# Reading an antibody interface with a UPF0033 domain-containing protein

The target is a UPF0033 domain-containing protein: MATQILDCIGLKCPQPSLKVTILAAKMKPGDVLEVVADCATFEKDIREWCGRAKKTLLWVREEGAKTKRIQIKF

The starting antibody Fv, numbered sequentially along each chain, is: VH: QVQLVQSGAEVKKPGASVKVSCKGSGYTFDNHRMHWVRQAPGQRLEWIGEIDPLLANTKYNQKFKGRVTLTVDISASTAYMELSSLRSEDTAVYYCARRDPGIGLPIWGQGTLVTVSS VL: DVVMTQSPLSLPVTPGEPASISCRSSQSLRGSKNTYRLNWYLQKPGQSPQLLIYGGSNRFSGVPDRFSGSGSGTDFTLKISRVEAEDVGVYYCMQNLELPYTFGQGTKVEIK

Every structure and outcome here comes from computed predictions rather than from measurement.

## The heavy-chain CDR-H2 loop

How would you rate heavy-chain p.Leu55Asn: helps, hurts, or neutral?

Result: It hurts predicted binding badly, so the starting design remains our template. Heavy-chain Leu55 lies against target Leu11 and the helix residues Gln15, Leu18 and Lys19. The mutant cannot be placed reliably on the target. A polar amide is probably a poor substitute for leucine on this largely nonpolar patch.

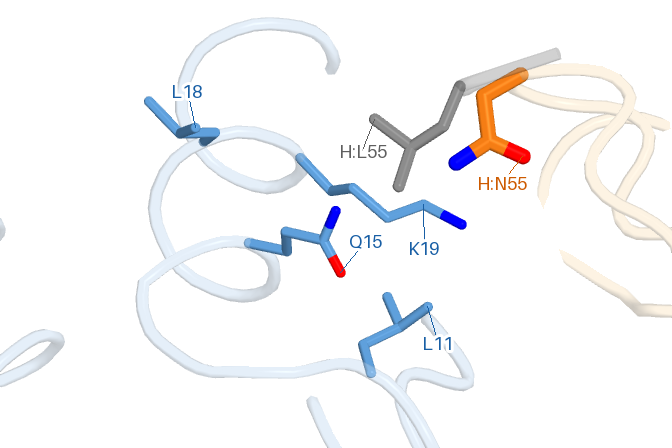
Heavy-chain p.Leu55Asn beside target Leu11, Gln15, Leu18 and Lys19, with the old side chain gray, the new one orange and the target's residues blue. These views use one predicted model apiece and draw its polar contacts as dashes; the discussion ignores those that don't recur across predictions.

Is the heavy-chain p.Asn57Tyr mutant worth pursuing for binding?

Result: Not for binding, which is predicted to be about the same; the template stays. Heavy-chain Asn57 only grazes target Leu11 and Gln15. Tyrosine settles against Leu11, but the added contact brings no clear benefit.

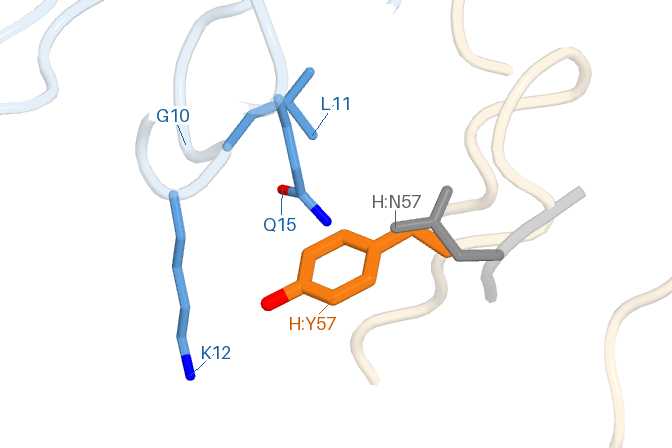
Heavy-chain p.Asn57Tyr near target Gly10, Leu11, Lys12 and Gln15.

## Around target Asp7

Do heavy-chain p.Arg33Tyr and p.Pro101Asn together reduce affinity for the target?

Result: Yes, predicted affinity falls sharply, and neither mutation is kept. In the template, CDR-H1 Arg33 forms a salt bridge with target Asp7 and a hydrogen bond to the Ile9 backbone, while CDR-H3 Pro101 rests on target Ile5, Asp7 and Val36. The mutant has no dependable bound model. Losing either the charge pair or the nonpolar packing could be responsible.

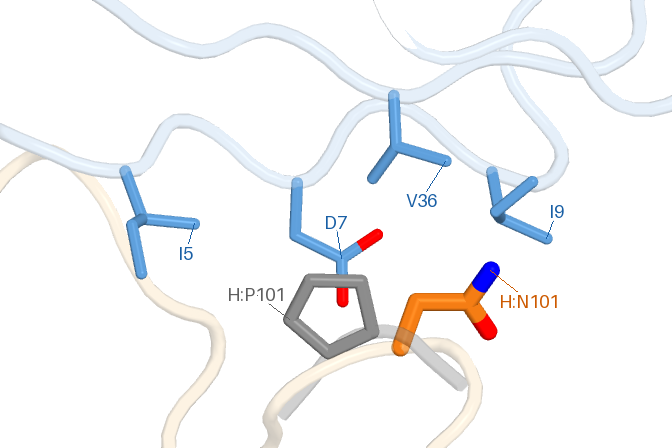
Heavy-chain p.Pro101Asn with target Ile5, Asp7, Ile9 and Val36.

Does heavy-chain p.Arg33Thr help, hurt, or make no difference?

Result: It helps predicted binding greatly, and this mutant becomes the template. The arginine's salt bridge gives way to hydrogen bonds with target Asp7 from both the backbone and the side chain of Thr33. Elsewhere in the heavy chain, Asn31 gains a backbone-to-backbone hydrogen bond with target Asp7, His32 meets target Ile5, and Asn57 bonds to target Gln15, although Leu54 and Arg99 lose some packing. The shorter side chain plausibly lets CDR-H1 lie closer to the target strand.

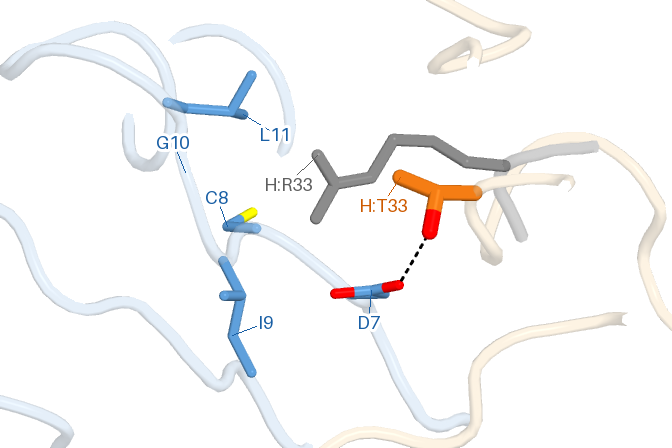
Heavy-chain p.Arg33Thr beside the target segment from Asp7 to Leu11.

Is a mutant combining heavy-chain p.Thr33Asn and light-chain p.Thr35Asn worth pursuing?

Result: No, it is predicted to bind worse, so both threonines stay. Heavy-chain Asn33 merely skims target Asp7, Ile9 and Lys19, without threonine's hydrogen bonds, and heavy-chain Asn57 loses its bond to target Gln15. Light-chain position 35 hardly reaches target Glu63 before or after. That makes the heavy-chain mutation the likelier cause, though it is not tested alone.

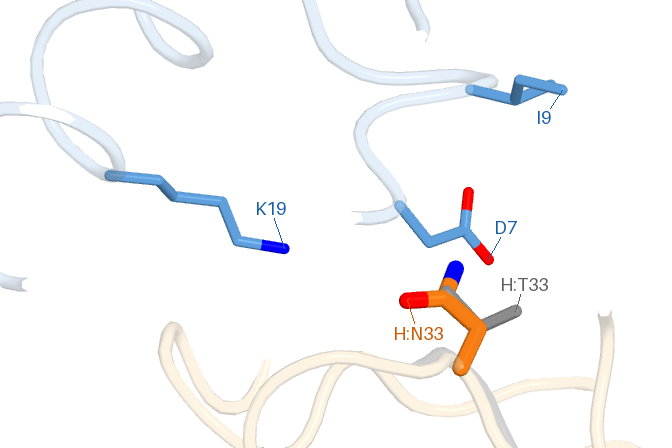
Heavy-chain p.Thr33Asn with target Asp7, Ile9 and Lys19.

## The target helix and neighboring strand

Does pairing heavy-chain p.Leu54Ile with light-chain p.Ser32Gly reduce affinity?

Result: No, modelled affinity seems steady, and the template is unchanged. Isoleucine covers target Lys19 and Ile22 as leucine does, which fits their similar size and nonpolar character. Light-chain Ser32 only brushes target Gly64, and glycine stays just as marginal beside target Gly64 and Ala65. Several contacts shift elsewhere with little net effect.

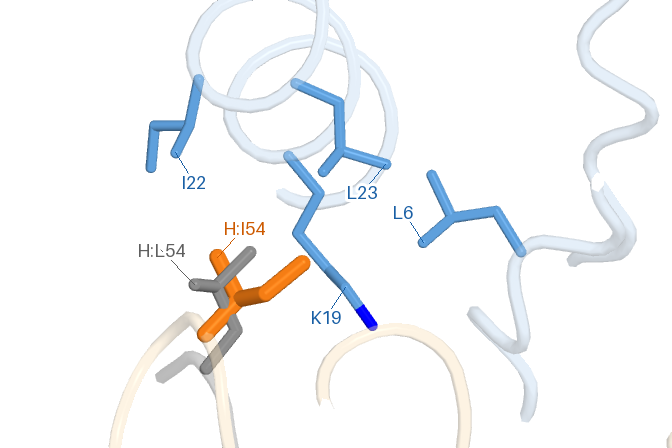
Heavy-chain p.Leu54Ile among target Leu6, Lys19, Ile22 and Leu23.

How would you rate heavy-chain p.His32Asn with p.Arg99Tyr: helps, hurts, or neutral?

Result: The pair hurts predicted binding severely and is set aside. In the template, His32 leans on target Ile5, while Arg99 forms a salt bridge with target Asp7 and both packs against target Ile9 and bonds to its backbone. No convincing complex emerges for the mutant. Tyrosine cannot supply arginine's charge, a plausible cause, but this mutant does not separate the two mutations.

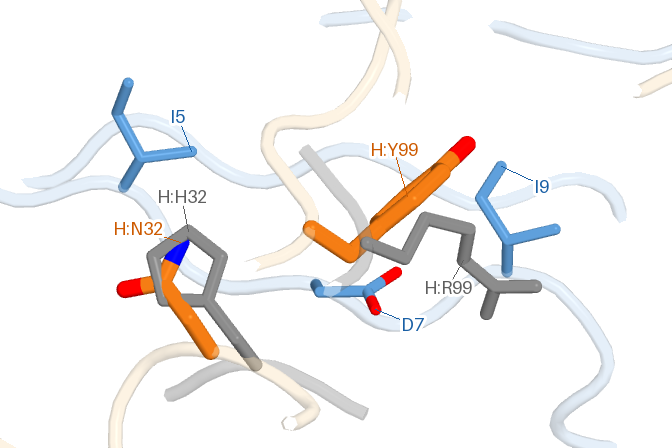
Heavy-chain p.Arg99Tyr and p.His32Asn with target Ile5, Asp7 and Ile9.

Is heavy-chain p.Asp30Lys worth pursuing for binding?

Result: No, it is expected to bind worse, and the template keeps Asp30. In the current template, this CDR-H1 aspartate has only glancing contact with target Lys19 and Lys26. Lysine reaches target Leu23 but brings its positive charge near Lys26, and repulsion probably outweighs the added packing. Light-chain Arg37 also loses its hydrogen bond to the target Glu63 backbone.

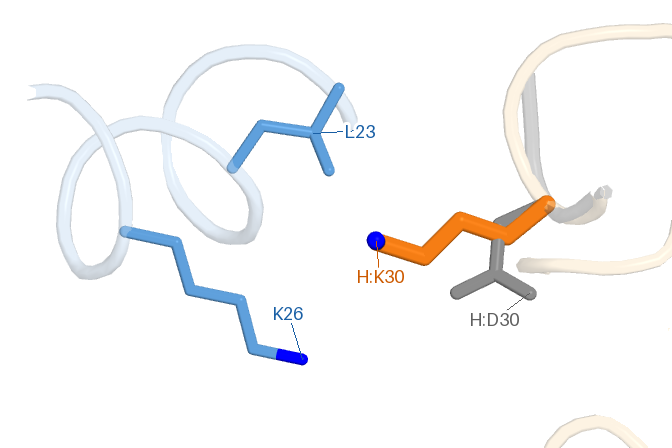
Heavy-chain p.Asp30Lys next to target Leu23 and Lys26.

## The light-chain edge and the heavy-chain center

Does light-chain p.Gly31Arg reduce the binder's affinity?

Result: Yes, computed affinity drops steeply, so the template stands. In CDR-L1, Gly31 makes a backbone-to-backbone hydrogen bond with target Ala65. Arginine trades it for a salt bridge with target Asp38 and a hydrogen bond to target Thr67. Meanwhile, heavy-chain Asn57 and light-chain Arg37 lose bonds to target Gln15 and Glu63, respectively, and heavy-chain Pro101 slips off target Ile9. The new salt bridge may come at the expense of the wider fit.

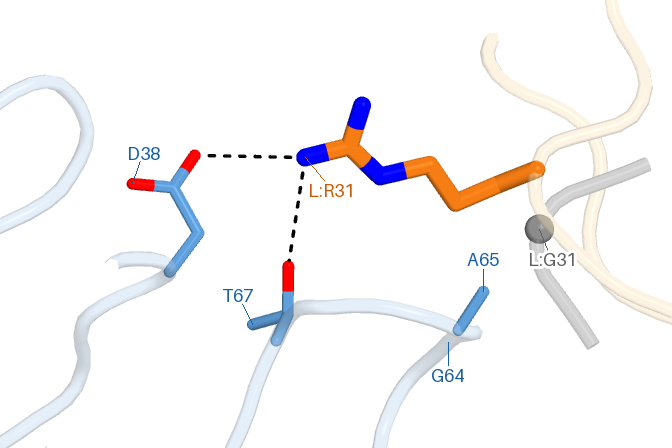
Light-chain p.Gly31Arg with target Asp38, Gly64, Ala65 and Thr67.

Is heavy-chain p.Pro101Val helpful, harmful, or neutral?

Result: It is very harmful to predicted binding, and proline stays. Heavy-chain Pro101 nestles among target Ile5, Asp7, Ile9 and Val36, and its backbone bonds to target Arg69. Valine retains only the Asp7 and Val36 contacts. Heavy-chain His32 also leaves target Ile5, and heavy-chain Thr33 loses its bonds to target Asp7. Proline's rigid ring may hold CDR-H3 in a shape that also helps seat CDR-H1.

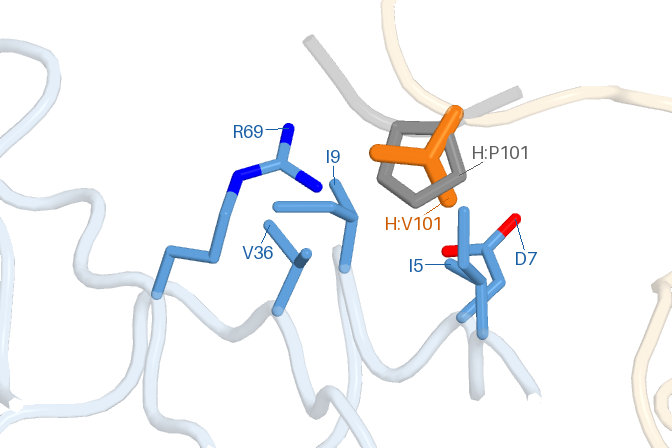
Heavy-chain p.Pro101Val among target Ile5, Asp7, Ile9, Val36 and Arg69.

Is the mutant carrying heavy-chain p.Asn31Phe and p.Asp52Tyr worth pursuing?

Result: No, it is predicted to bind far worse and is dropped. Heavy-chain Asn31 hydrogen-bonds to target Gln4 and the backbones of Ile5 and Asp7, and lies against Leu6. Heavy-chain Asp52 forms a salt bridge with target Lys19. The mutant's placement is uncertain, but bulky rings would be expected to disrupt these close polar contacts. Either mutation could be responsible.

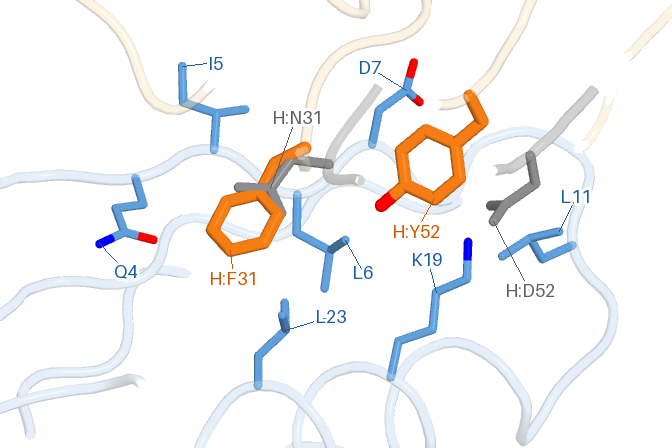
Heavy-chain p.Asn31Phe and p.Asp52Tyr with target Gln4 through Asp7, Leu11, Lys19 and Leu23.

Do heavy-chain p.Asn57Ile and light-chain p.Gly31Tyr together reduce affinity?

Result: No, predicted affinity holds about level, and we keep the template. Isoleucine gives up the hydrogen bond to target Gln15 and scarcely meets that residue or Leu11. Tyrosine replaces the backbone bond to target Ala65 with packing on target Glu63, Gly64 and Thr67, plus a hydrogen bond to Thr67. Light-chain position 31 can therefore take a large residue, at least in this pairing. Several losses resemble those seen with arginine there, so the contacts do not fully explain the different outcomes.

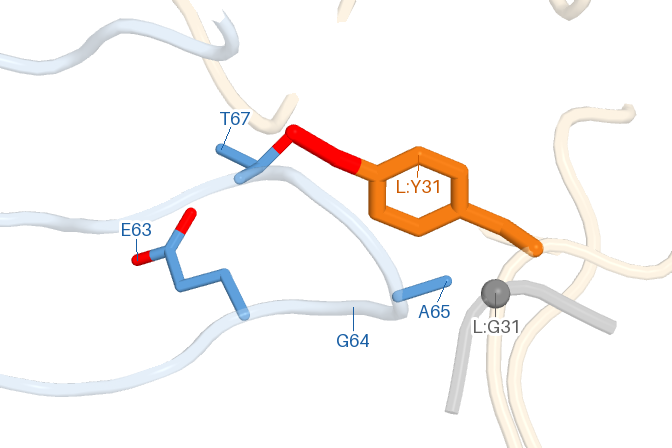
Light-chain p.Gly31Tyr beside target Glu63, Gly64, Ala65 and Thr67.

## The heavy-chain loops across strand and helix

How would you rate heavy-chain p.His32Tyr: helps, hurts, or neutral?

Result: It helps predicted binding, and the mutant takes over as the template. Both rings rest on target Ile5, and no contacts change elsewhere. The larger ring may cover that nonpolar side chain better, though the contacts alone do not explain the gain.

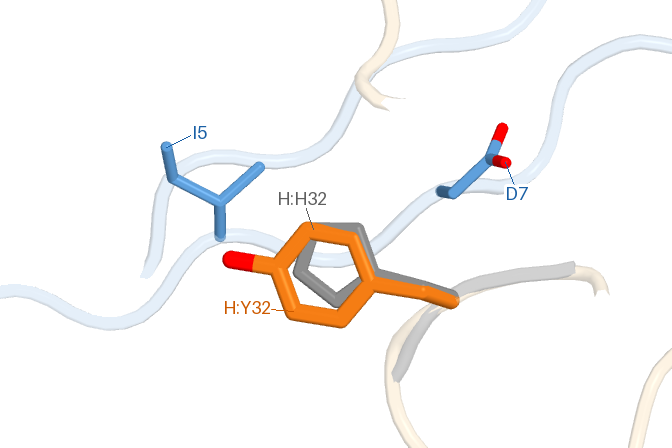
Heavy-chain p.His32Tyr beside target Ile5 and Asp7.

Would you pursue heavy-chain p.Asp52Pro for binding?

Result: No, modelled binding is far worse, and the template keeps Asp52. The aspartate lies against target Lys19 and pairs with its charge, whereas the mutant finds no reliable bound arrangement. Proline removes the charge and may also distort CDR-H2, so we cannot blame the salt bridge alone.

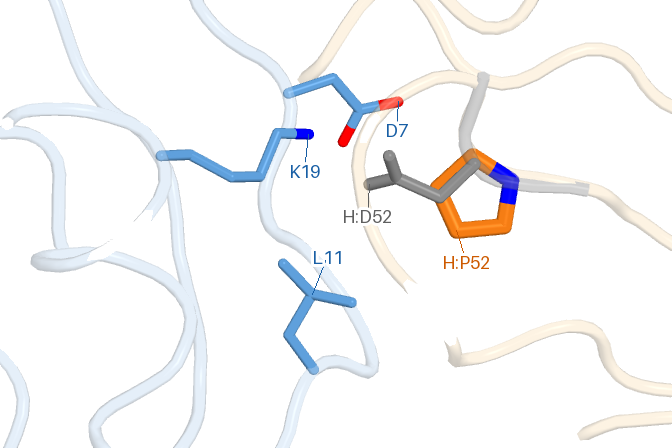
Heavy-chain p.Asp52Pro, laid onto the template's pose, with target Asp7, Leu11 and Lys19.

Does combining heavy-chain p.Leu55Glu with light-chain p.Leu97Phe reduce affinity?

Result: Yes, predicted affinity decreases greatly, and neither mutation is carried forward. Heavy-chain Leu55 sits on target Leu11, Gln15 and Lys19, while light-chain Leu97, in CDR-L3, only grazes target Ala65. No trustworthy complex is obtained. As with the earlier asparagine, a polar group at heavy-chain position 55 is the likely problem, although phenylalanine may contribute.

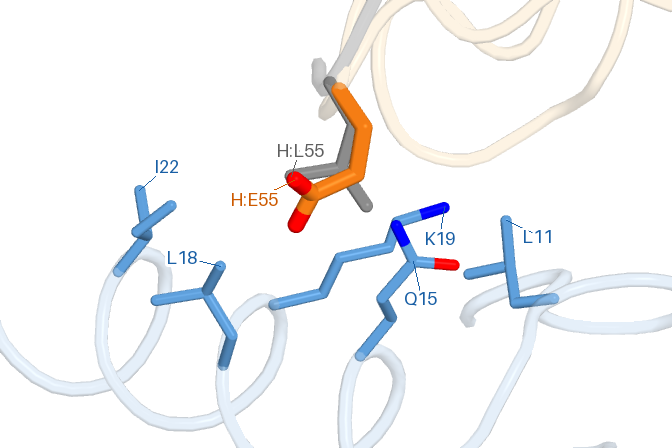
Heavy-chain p.Leu55Glu, laid onto the template's pose, with target Leu11, Gln15, Leu18, Lys19 and Ile22.

Does heavy-chain p.Arg99Tyr on its own help, hurt, or change nothing?

Result: It hurts predicted binding badly, so the template stays. Arginine's salt bridge with target Asp7 and its contacts with target Ile9 are again at stake, and again the mutant cannot be positioned with confidence. This mutation alone is enough for a large loss, probably because the site needs a long, positively charged hydrogen-bond donor.

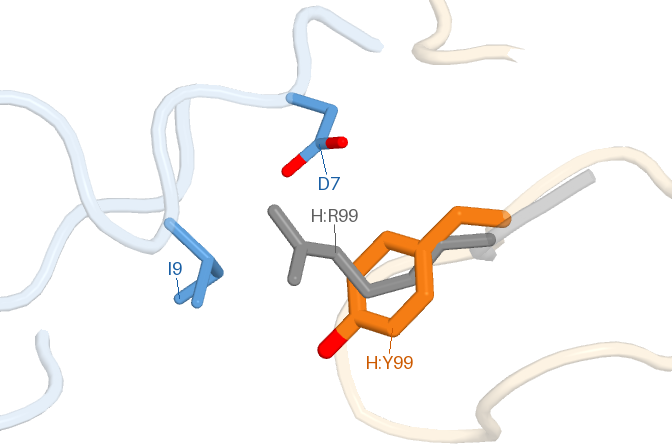
Heavy-chain p.Arg99Tyr with target Asp7 and Ile9.

Is the mutant with heavy-chain p.Thr28Asn and p.Asp30Glu worth pursuing?

Result: Yes, it is predicted to bind better and becomes the template. Heavy-chain Thr28 and Asp30 hardly reach target Gln4 and Lys26, respectively. Now asparagine hydrogen-bonds to Gln4, glutamate forms a salt bridge with Lys26, and heavy-chain Leu54 regains target Leu23. Glutamate's extra length plausibly helps it reach the lysine, but the credit cannot be divided between the mutations.

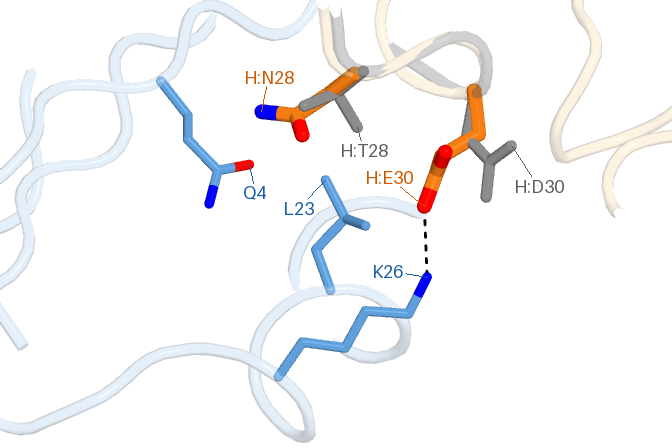
Heavy-chain p.Asp30Glu and p.Thr28Asn with target Gln4, Leu23 and Lys26.

## The whole interface

The best design of the series carries heavy-chain p.Thr28Asn, p.Asp30Glu, p.His32Tyr and p.Arg33Thr, all in CDR-H1. Its interface is confidently modelled, and it is predicted to bind far better than the start.

Its sequence is: VH: QVQLVQSGAEVKKPGASVKVSCKGSGYNFENYTMHWVRQAPGQRLEWIGEIDPLLANTKYNQKFKGRVTLTVDISASTAYMELSSLRSEDTAVYYCARRDPGIGLPIWGQGTLVTVSS VL: DVVMTQSPLSLPVTPGEPASISCRSSQSLRGSKNTYRLNWYLQKPGQSPQLLIYGGSNRFSGVPDRFSGSGSGTDFTLKISRVEAEDVGVYYCMQNLELPYTFGQGTKVEIK

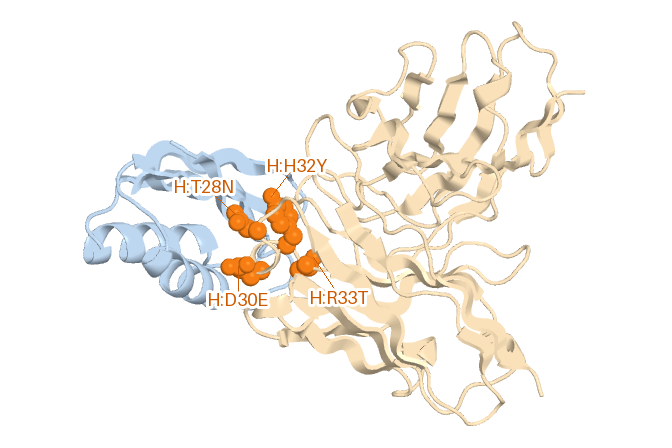
The whole final complex, with the target pale blue, the binder pale orange and the side chains that differ from the start as orange spheres.

So what does this target want from a binder? Along the target strand from Gln4 to Asp7, the predictions favor compact hydrogen-bonding residues, heavy-chain Asn31 and Thr33, with the ring of Tyr32 over target Ile5. They also favor heavy-chain Arg99 as the charge partner of target Asp7, and heavy-chain Pro101 for close packing beside it.

On the helix, the predictions favor acidic heavy-chain Asp52 facing target Lys19 and nonpolar side chains at heavy-chain positions 54 and 55. Heavy-chain Glu30, facing target Lys26, is favored in company with Asn28. Heavy-chain position 57 appears more permissive, while light-chain Gly31 and Arg37 add hydrogen bonds around target Glu63 to Thr67.

In the heavy chain, the predictions argue against polar residues at 55, a positive charge at 30, arginine or other larger residues in place of Thr33, and giving up Asp52, Arg99 or Pro101. They also disfavor arginine at light-chain position 31, despite the salt bridge it makes.